Editing a minibinder against a transcriptional repressor

The target is a transcriptional repressor from Actinomycetota, and the sequence may cover just one domain. The site spans helices, strands and loops, mixing charged side chains with exposed aromatic rings.

Target sequence: MVTRAYAVAVNLEVELRTHGYRVTTARRVVWNILSATGEHLTAPTITSRVHAVDPSINSASVYRALTLFAELGLVRESRYDDASTWEPFHDDAAIHLVCSECGQVMHHDTELVPRLRRAIQVTTDFAPDEIDVRVSGRCDHCPAESST

Starting binder, 75 residues: GLSMEQKKEKGKEKAVEAQKEDPDNPGKVSVSDFEIIDEKVEDGQLVFRIRSNNKKDKYYGRSFWVPLDKKDLEQ

Predicted complex (target, then binder):
Amino acid sequence: MVTRAYAVAVNLEVELRTHGYRVTTARRVVWNILSATGEHLTAPTITSRVHAVDPSINSASVYRALTLFAELGLVRESRYDDASTWEPFHDDAAIHLVCSECGQVMHHDTELVPRLRRAIQVTTDFAPDEIDVRVSGRCDHCPAESST
Amino acid sequence: GLSMEQKKEKGKEKAVEAQKEDPDNPGKVSVSDFEIIDEKVEDGQLVFRIRSNNKKDKYYGRSFWVPLDKKDLEQ
Repeated sequence: MVTRAYAVAVNLEVELRTHGYRVTTARRVVWNILSATGEHLTAPTITSRVHAVDPSINSASVYRALTLFAELGLVRESRYDDASTWEPFHDDAAIHLVCSECGQVMHHDTELVPRLRRAIQVTTDFAPDEIDVRVSGRCDHCPAESST
Repeated sequence: GLSMEQKKEKGKEKAVEAQKEDPDNPGKVSVSDFEIIDEKVEDGQLVFRIRSNNKKDKYYGRSFWVPLDKKDLEQ
């Protein structure tokens, strides 16, 4: 298994301009929050964090930015319970390592995910569109541990 | 408090405000340009799915979620 941190930032201005859109304050702030955190965030949580940065940003503009980013393939919406979570789009080569103590989500690139896809395709009649591998555990140097 | 019709009208007003700030579609818009096509409650917040029906709008036929904040629901 190969371990690396995924730290490559998408150039939002280039991506938006390529599709005929301009960077706005709302789009920049929403993108910065999503790309910096590693967490899967709901739209209300994103809105709260946007308002901590710039309280003048219309909450409807946050939702519009998320919709636009999803249409452009820059973010992924996942549905859980009665809410959607949002994250920057990642190719299927990454495993999500979720700390059950502090909630941090780390990305782990590995050739095992493409191999899993091929194994499923070879041994079954199923054609996977997406593979989402989440591993729950405890991160090293967990910030929540120091509270004990 | 507000009726559902009043809440929907507030959602359309909020869509107008958000679109006025959008440099990709600087044209004039009004509440009558928008139609509510869906609704949900997300984390206790009412959110409408609003579609643009103005043929001159860059976003014609597209839709976006629009949340109602606490202050949007106050009299």

All structures here are predicted, and every effect on binding is computed from them rather than measured. Each mutant is built from, and compared with, the working design, meaning the best so far. Target residues are marked as such, and all others belong to the binder.

1. What do the loop edits V31P and D43E do? V31 has no consistent contact with the target, while D43 rests against target P44. The mutant comes out ahead in the prediction, and both edits enter the working design. E43 keeps that contact and also leans on and hydrogen-bonds to target T42. Its extra reach may help, but P31, though still off the interface, could contribute by stiffening its loop.

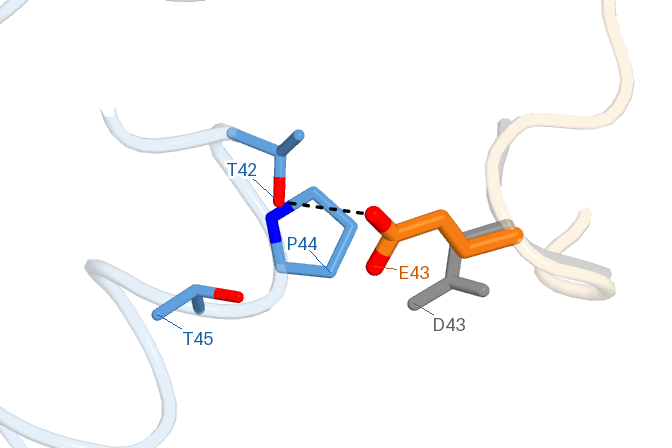
D43E beside target T42, P44 and T45, with the old side chain gray, the new one orange and target residues blue. These views use one predicted model apiece and draw its polar contacts as dashes; the description keeps to bonds found in a majority of the models.

2. How does the charge reversal D24K fare? Loop residue D24 lies against target Y21, hydrogen-bonds to the backbone of target R22 and forms salt bridges with target R22 and R27. This mutant is expected to be a weaker binder. K24 holds no lasting contact, probably because the arginines repel it. E21 and D22 take over some of the bonds, apparently without making up the loss.

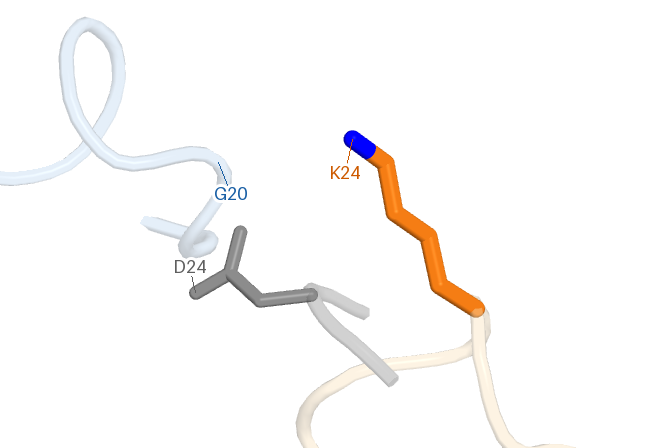
D24K near target G20, with the old binder laid onto the new pose.

3. What follows from K14R with F64L? Helix residue K14 hydrogen-bonds to target S59 and touches target A60, while F64, in the third strand, lies on target R64. The pair comes out behind in the prediction. R14 only grazes the target, L64 still meets target R64, and R62 loses its hydrogen bond to target Y21. Either the missing bonds or the missing aromatic ring could be responsible.

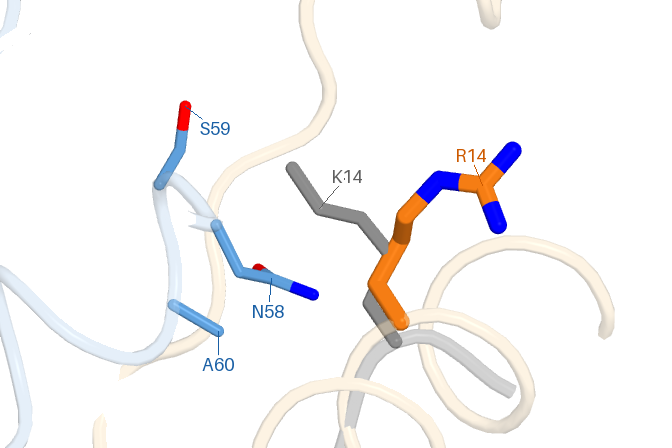
K14R with target N58, S59 and A60.

4. What happens with E21K and D24A together? Helix residue E21 brushes target N58 and S61, and D24 pairs with target R22 and R27. The mutant falls far behind in the prediction, with no reliable placement on the target. New contacts therefore cannot be read, but removing two acids and adding a lysine plausibly suits this arginine-rich patch poorly.

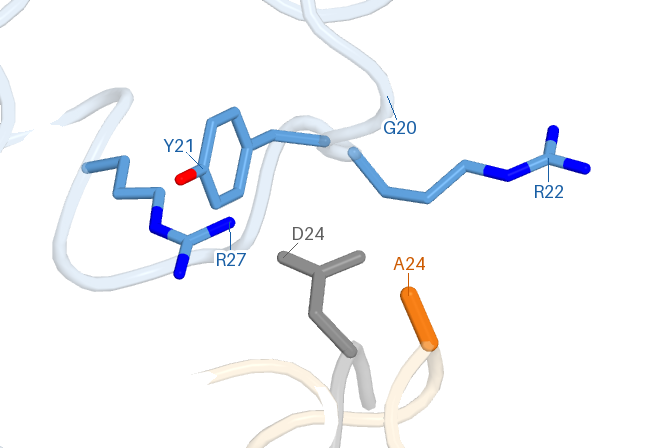
D24A with target G20, Y21, R22 and R27.

5. What does E42D, a shortening by one carbon, do? In the first strand, E42 touches target P44 and hydrogen-bonds to the backbone of target S84. The mutant is expected to be a stronger binder and becomes the working design. D42 keeps both contacts and now also nestles against and hydrogen-bonds to target Y63. D38 gains a salt bridge to target R79, and K40 bonds to target E77 and S84, while K14 and A18 let go of target S59 and A60. The shorter acid seems to seat this strand better, outweighing the helix's losses.

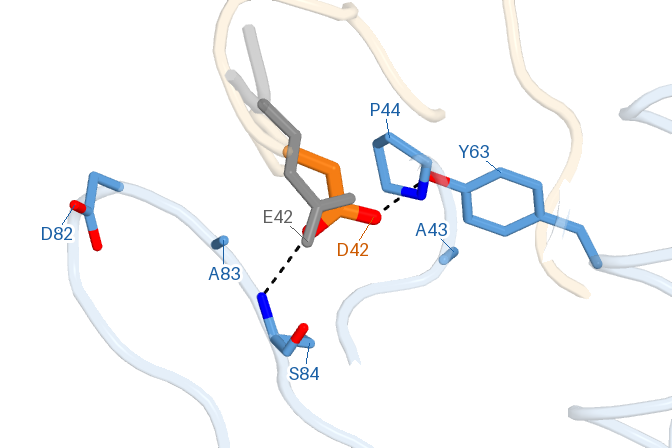
E42D among target P44, Y63, A83 and S84.

6. How does V41T change things? V41, in the same strand, only skims target D81, D82 and A83. The prediction puts this mutant behind. T41 makes a backbone hydrogen bond with target R79, but D38 loses its salt bridge to that arginine, and W65 its hydrogen bond to target E77. The exchange appears unfavorable in this setting.

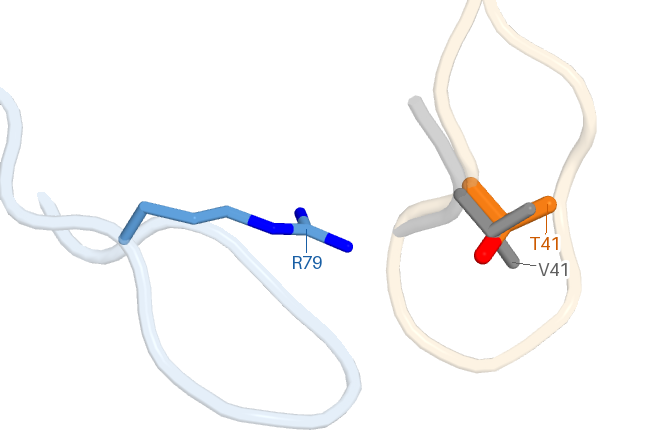
V41T beside target R79.

7. What comes of D24P with V47L? D24 contacts target Y21, R22 and R27, and V47, in the second strand, rests on target Y63. A much weaker binder is expected, and its position on the target is uncertain. Proline removes the charge and constrains the loop, while leucine may crowd the tyrosine. Their effects cannot be separated.

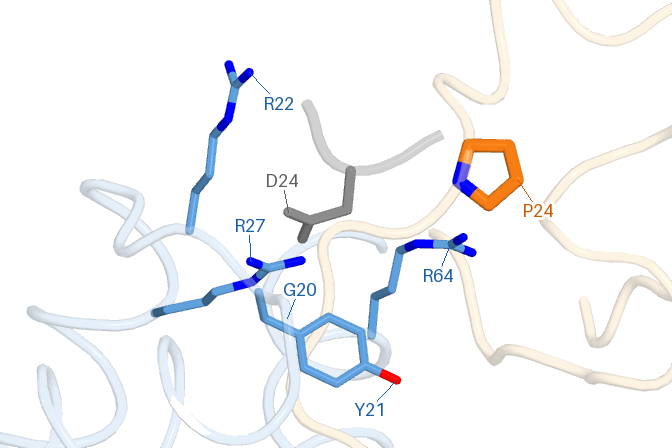
D24P near target Y21, R22, R27 and R64, with the mutant laid onto the earlier design's pose.

8. What about D42Q with V47H? Both old residues touch target Y63, and D42 also hydrogen-bonds to it and to the backbone of target S84. This combination comes out behind in the prediction. H47 touches and hydrogen-bonds to the tyrosine, but Q42 retains only target P44. D38 and K40 lose their salt bridges as the helix regains contacts. This resembles a reversal of mutant 5, suggesting that a longer side chain at 42 seats the strand less well.

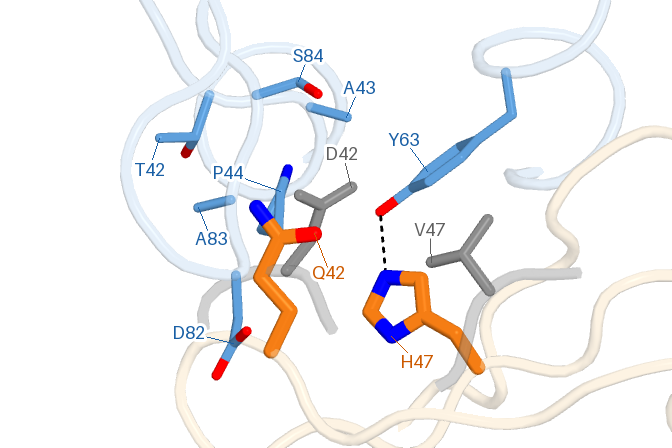
D42Q and V47H around target P44, Y63 and S84.

9. Where do D22T, D24N, V41E and E43Q lead? Loop residue D22 pairs with target R27 and R64, and D24 with target R27. V41 is marginal to the interface, while E43 bonds to target T42 and the backbone of target D82. The mutant lands far behind in the prediction, without a dependable pose. Neutralizing the acids that face the arginines is a likely cause, though V41E also puts negative charge near target D82.

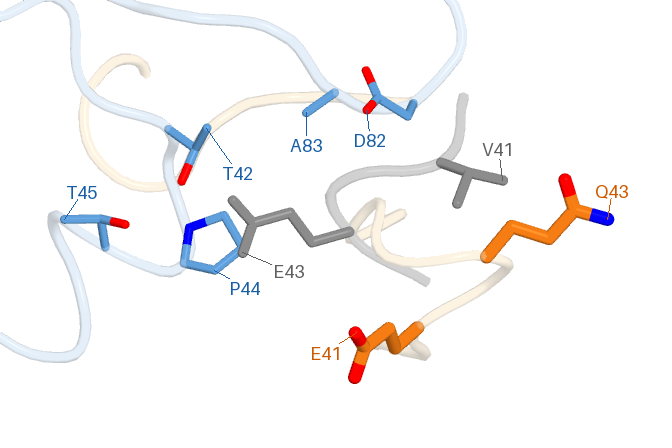
E43Q and V41E near target T42, P44, D82 and A83, with the mutant laid onto the earlier design's pose.

10. What is the effect of D38L with R49D? These strand residues form salt bridges, D38 with target R79 and R49 with target E71. The result is expected to be a far weaker binder, and no convincing complex emerges. Leucine cannot pair with arginine, and aspartate would repel glutamate, so either edit may contribute.

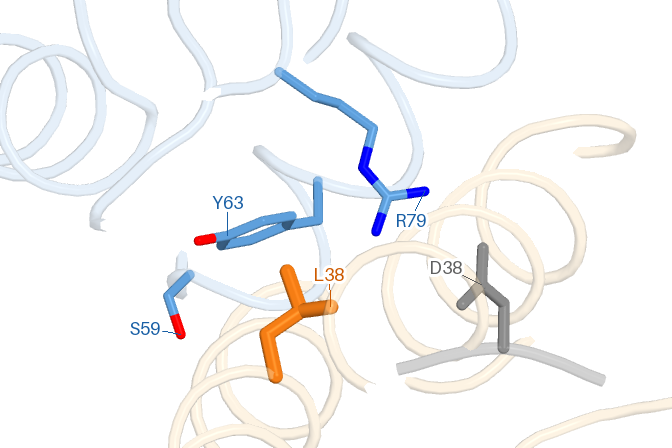
D38L with target S59, Y63 and R79, the mutant laid onto the earlier design's pose.

11. How do P23A and Y59M play out? Both sit in loops, P23 against target R22 and T24, and Y59 against target Y21. In the prediction the mutant comes out far behind. The binder shifts: A23 scarcely reaches target R22, M59 meets target R64 and T67, and the D38 and K40 salt bridges disappear. One or both of the original rings may help hold the binder's orientation.

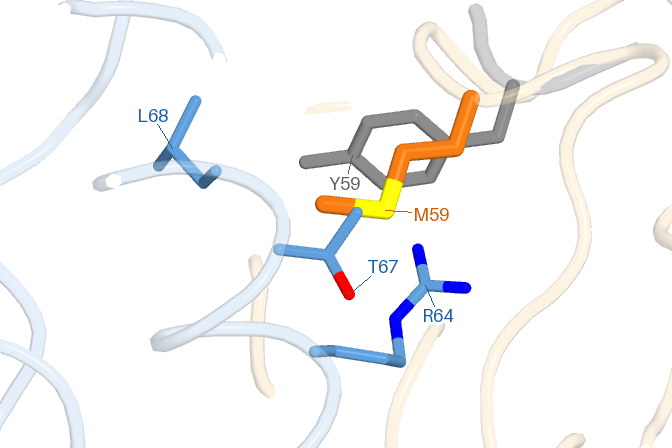
Y59M by target R64, T67 and L68, with the old binder laid onto the new pose.

12. What do A18V, D24A, E39W and R49W do together? Helix residue A18 touches target R64, and strand residue E39 makes a backbone hydrogen bond with target R79. D24 and R49 pair with target R27 and E71, respectively. This is expected to be a much weaker binder, with no trustworthy pose. Lost charge pairs and the bulk of the tryptophans are both plausible causes.

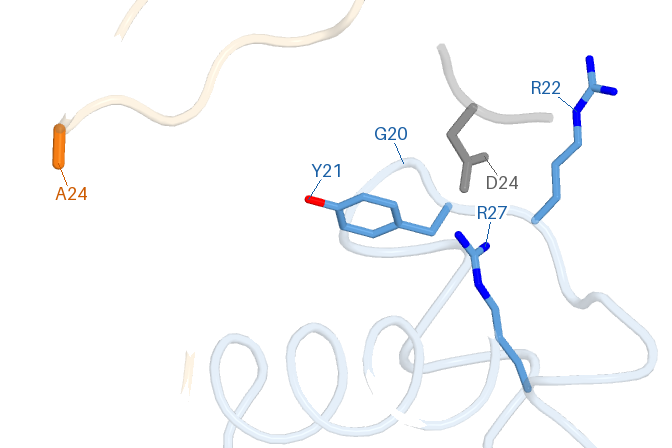
D24A near target Y21, R22 and R27, with the mutant laid onto the earlier design's pose.

13. How does the binder respond to K40A and E43L? Strand residue K40 pairs with target E77 and hydrogen-bonds to target S84, while E43 engages target T42, P44 and D82. The prediction leaves the mutant far behind and its placement unresolved. Neither new side chain can hydrogen-bond, which probably matters on such a polar surface.

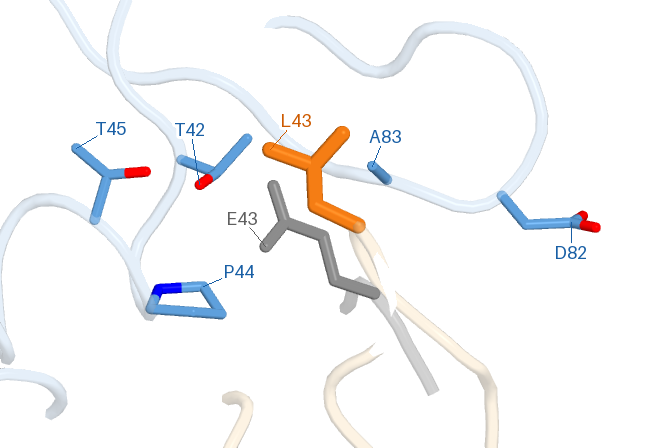
E43L with target T42, P44, D82 and A83.

14. What do the conservative edits Q19N and D24E bring? Helix residue Q19 lightly touches target R64, and D24 contacts target Y21, R22 and R27. The mutant is expected to be a weaker binder. E24 preserves those contacts and N19 adds a hydrogen bond to target R64, so the local changes do not explain the result. Farther away, D38 and K40 lose their salt bridges as the helix gains bonds, hinting at a less favorable seating.

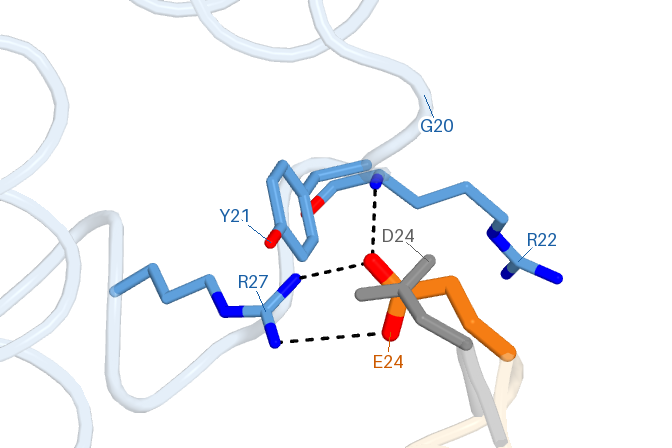
D24E beside target Y21, R22 and R27.

15. What happens on combining E43N and F64H? E43 hydrogen-bonds to target T42 and the backbone of target D82, and F64 covers target R64 and T67. The pair comes out far behind in the prediction. N43 hardly reaches target T42 and P44, H64 keeps only target R64, and D38 and R49 lose their salt bridges. A shorter reach at 43 and a smaller, more polar ring at 64 may both loosen the fit.

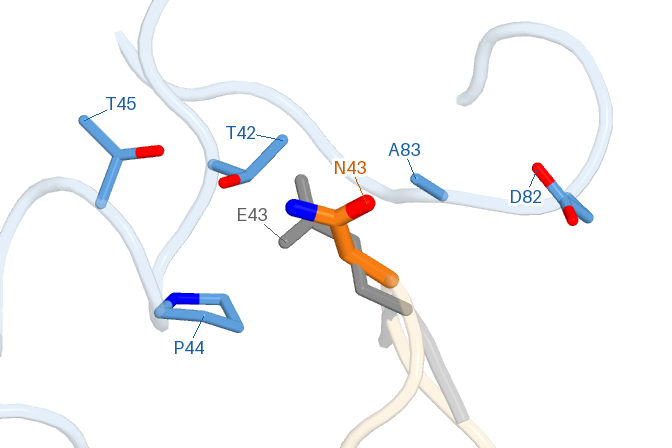
E43N near target T42, P44 and D82.

16. How does E39L fare alongside F64L? E39 meets target R79 through a backbone hydrogen bond, and F64 lies across target R64 and T67. A far weaker binder is expected, with no well-defined pose. Leucine could in principle keep a backbone bond, so the old contacts explain little at 39. F64L also appears in mutant 3, which casts suspicion on it without isolating it.

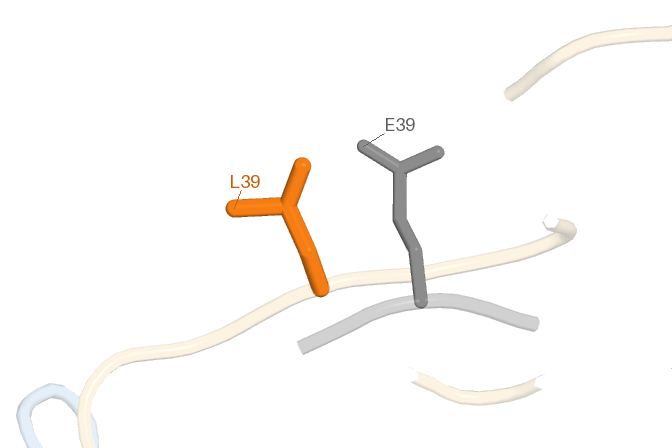
E39L, with the mutant laid onto the earlier design's pose and no target residue close enough to draw.

17. What results from P23W, V41I, Q45L and P67H? P23 touches target R22 and T24, and P67, in the third strand, fits against target S59, A60 and Y63. Strand residues V41 and Q45 make only glancing contacts. The mutant trails far behind in the prediction and cannot be placed with confidence. Large rings may not fit where the compact prolines sit, although no edit can be singled out.

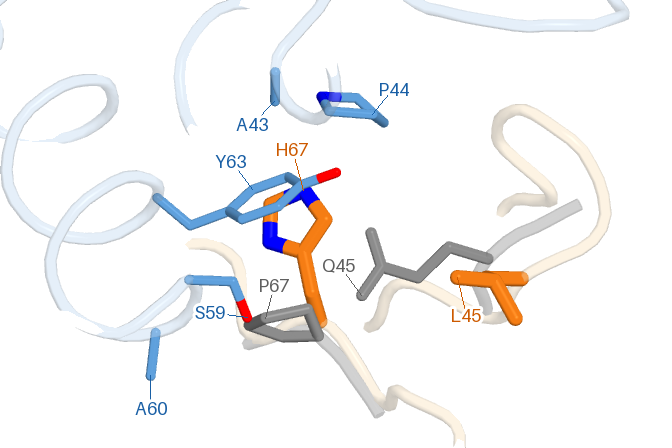
P67H and Q45L near target P44, S59, A60 and Y63, with the mutant laid onto the earlier design's pose.

18. What about A18K, K40I, E43I and F64R? A18 and F64 flank target R64, while K40 and E43 bond to target E77 and T42, respectively. The mutant is expected to be a much weaker binder, and its pose is unreliable. Positive charges crowding an arginine and isoleucines replacing polar partners could each be to blame.

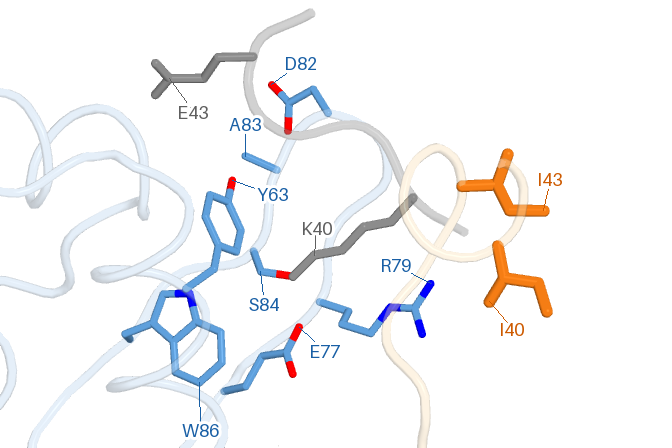
E43I and K40I near target E77, D82 and S84, with the mutant laid onto the earlier design's pose.

19. Where do K7L, A18Q, V41T and N54K leave the design? Helix residue K7 and loop residue N54 have no regular target contact, A18 touches target R64, and V41 skims the region around target D82. The mutant comes out ahead in the prediction, and all its edits are kept. Q18 both touches and hydrogen-bonds to target R64, T41 remains peripheral, and L7 and K54 stay off the interface. R49 loses its salt bridge to target E71. The neutral amide at 18 is a plausible source of the gain, since V41T alone came out behind, but its effect is not isolated.

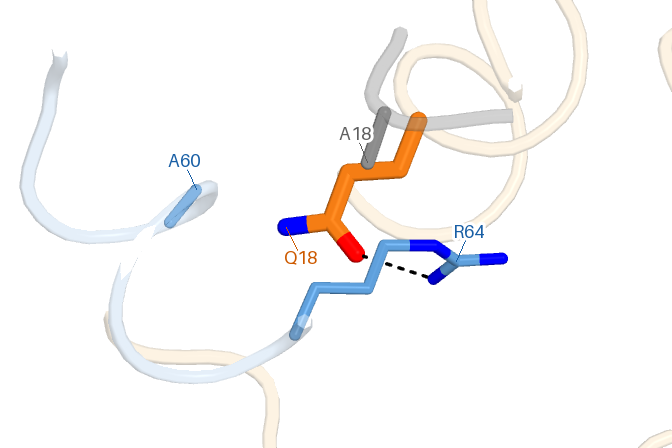
A18Q beside target A60 and R64.

Mutant 19 is the best design overall, carrying K7L, A18Q, V31P, V41T, E42D, D43E and N54K. It comes out far ahead of the start in the prediction, with a confidently modelled interface.

Final sequence: GLSMEQLKEKGKEKAVEQQKEDPDNPGKVSPSDFEIIDEKTDEGQLVFRIRSNKKKDKYYGRSFWVPLDKKDLEQ

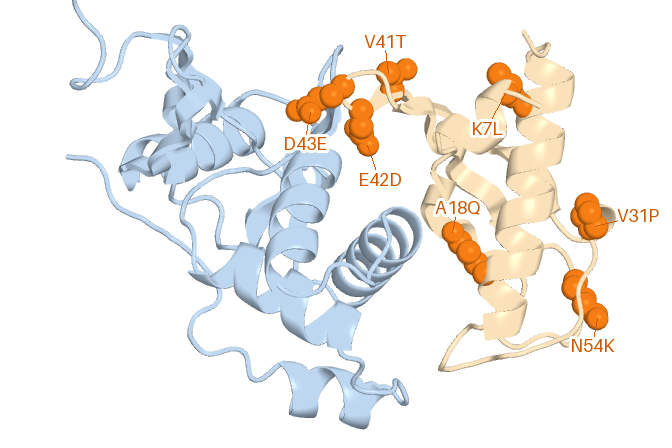
The whole final complex, with the target pale blue, the binder pale orange and side chains that differ from the start as orange spheres.

The predictions favor a binder that matches this target's charges patch by patch. Acids at 22 and 24 face target R64 and R27, D38 faces target R79, and K40 and R62 meet target E77 and E71. Single edits give the clearest support: aspartate is preferred to lysine at 24, and to glutamate at 42, where it bonds to target Y63 and S84. With less certainty, the predictions favor glutamate at 43 to reach target T42 and glutamine at 18 to bond with target R64.

Nonpolar contacts complete the modelled interface. V47, W65 and P67 surround target Y63, F64 covers target R64 and T67, and P23 rests on target T24. The predictions discourage positive charge beside the target's arginines, nonpolar replacements for charged partners, and replacing F64 or the interface prolines, though much of that evidence comes from combined edits. Above all, they tend to favor keeping the first strand seated over gaining hydrogen bonds at the expense of its salt bridges.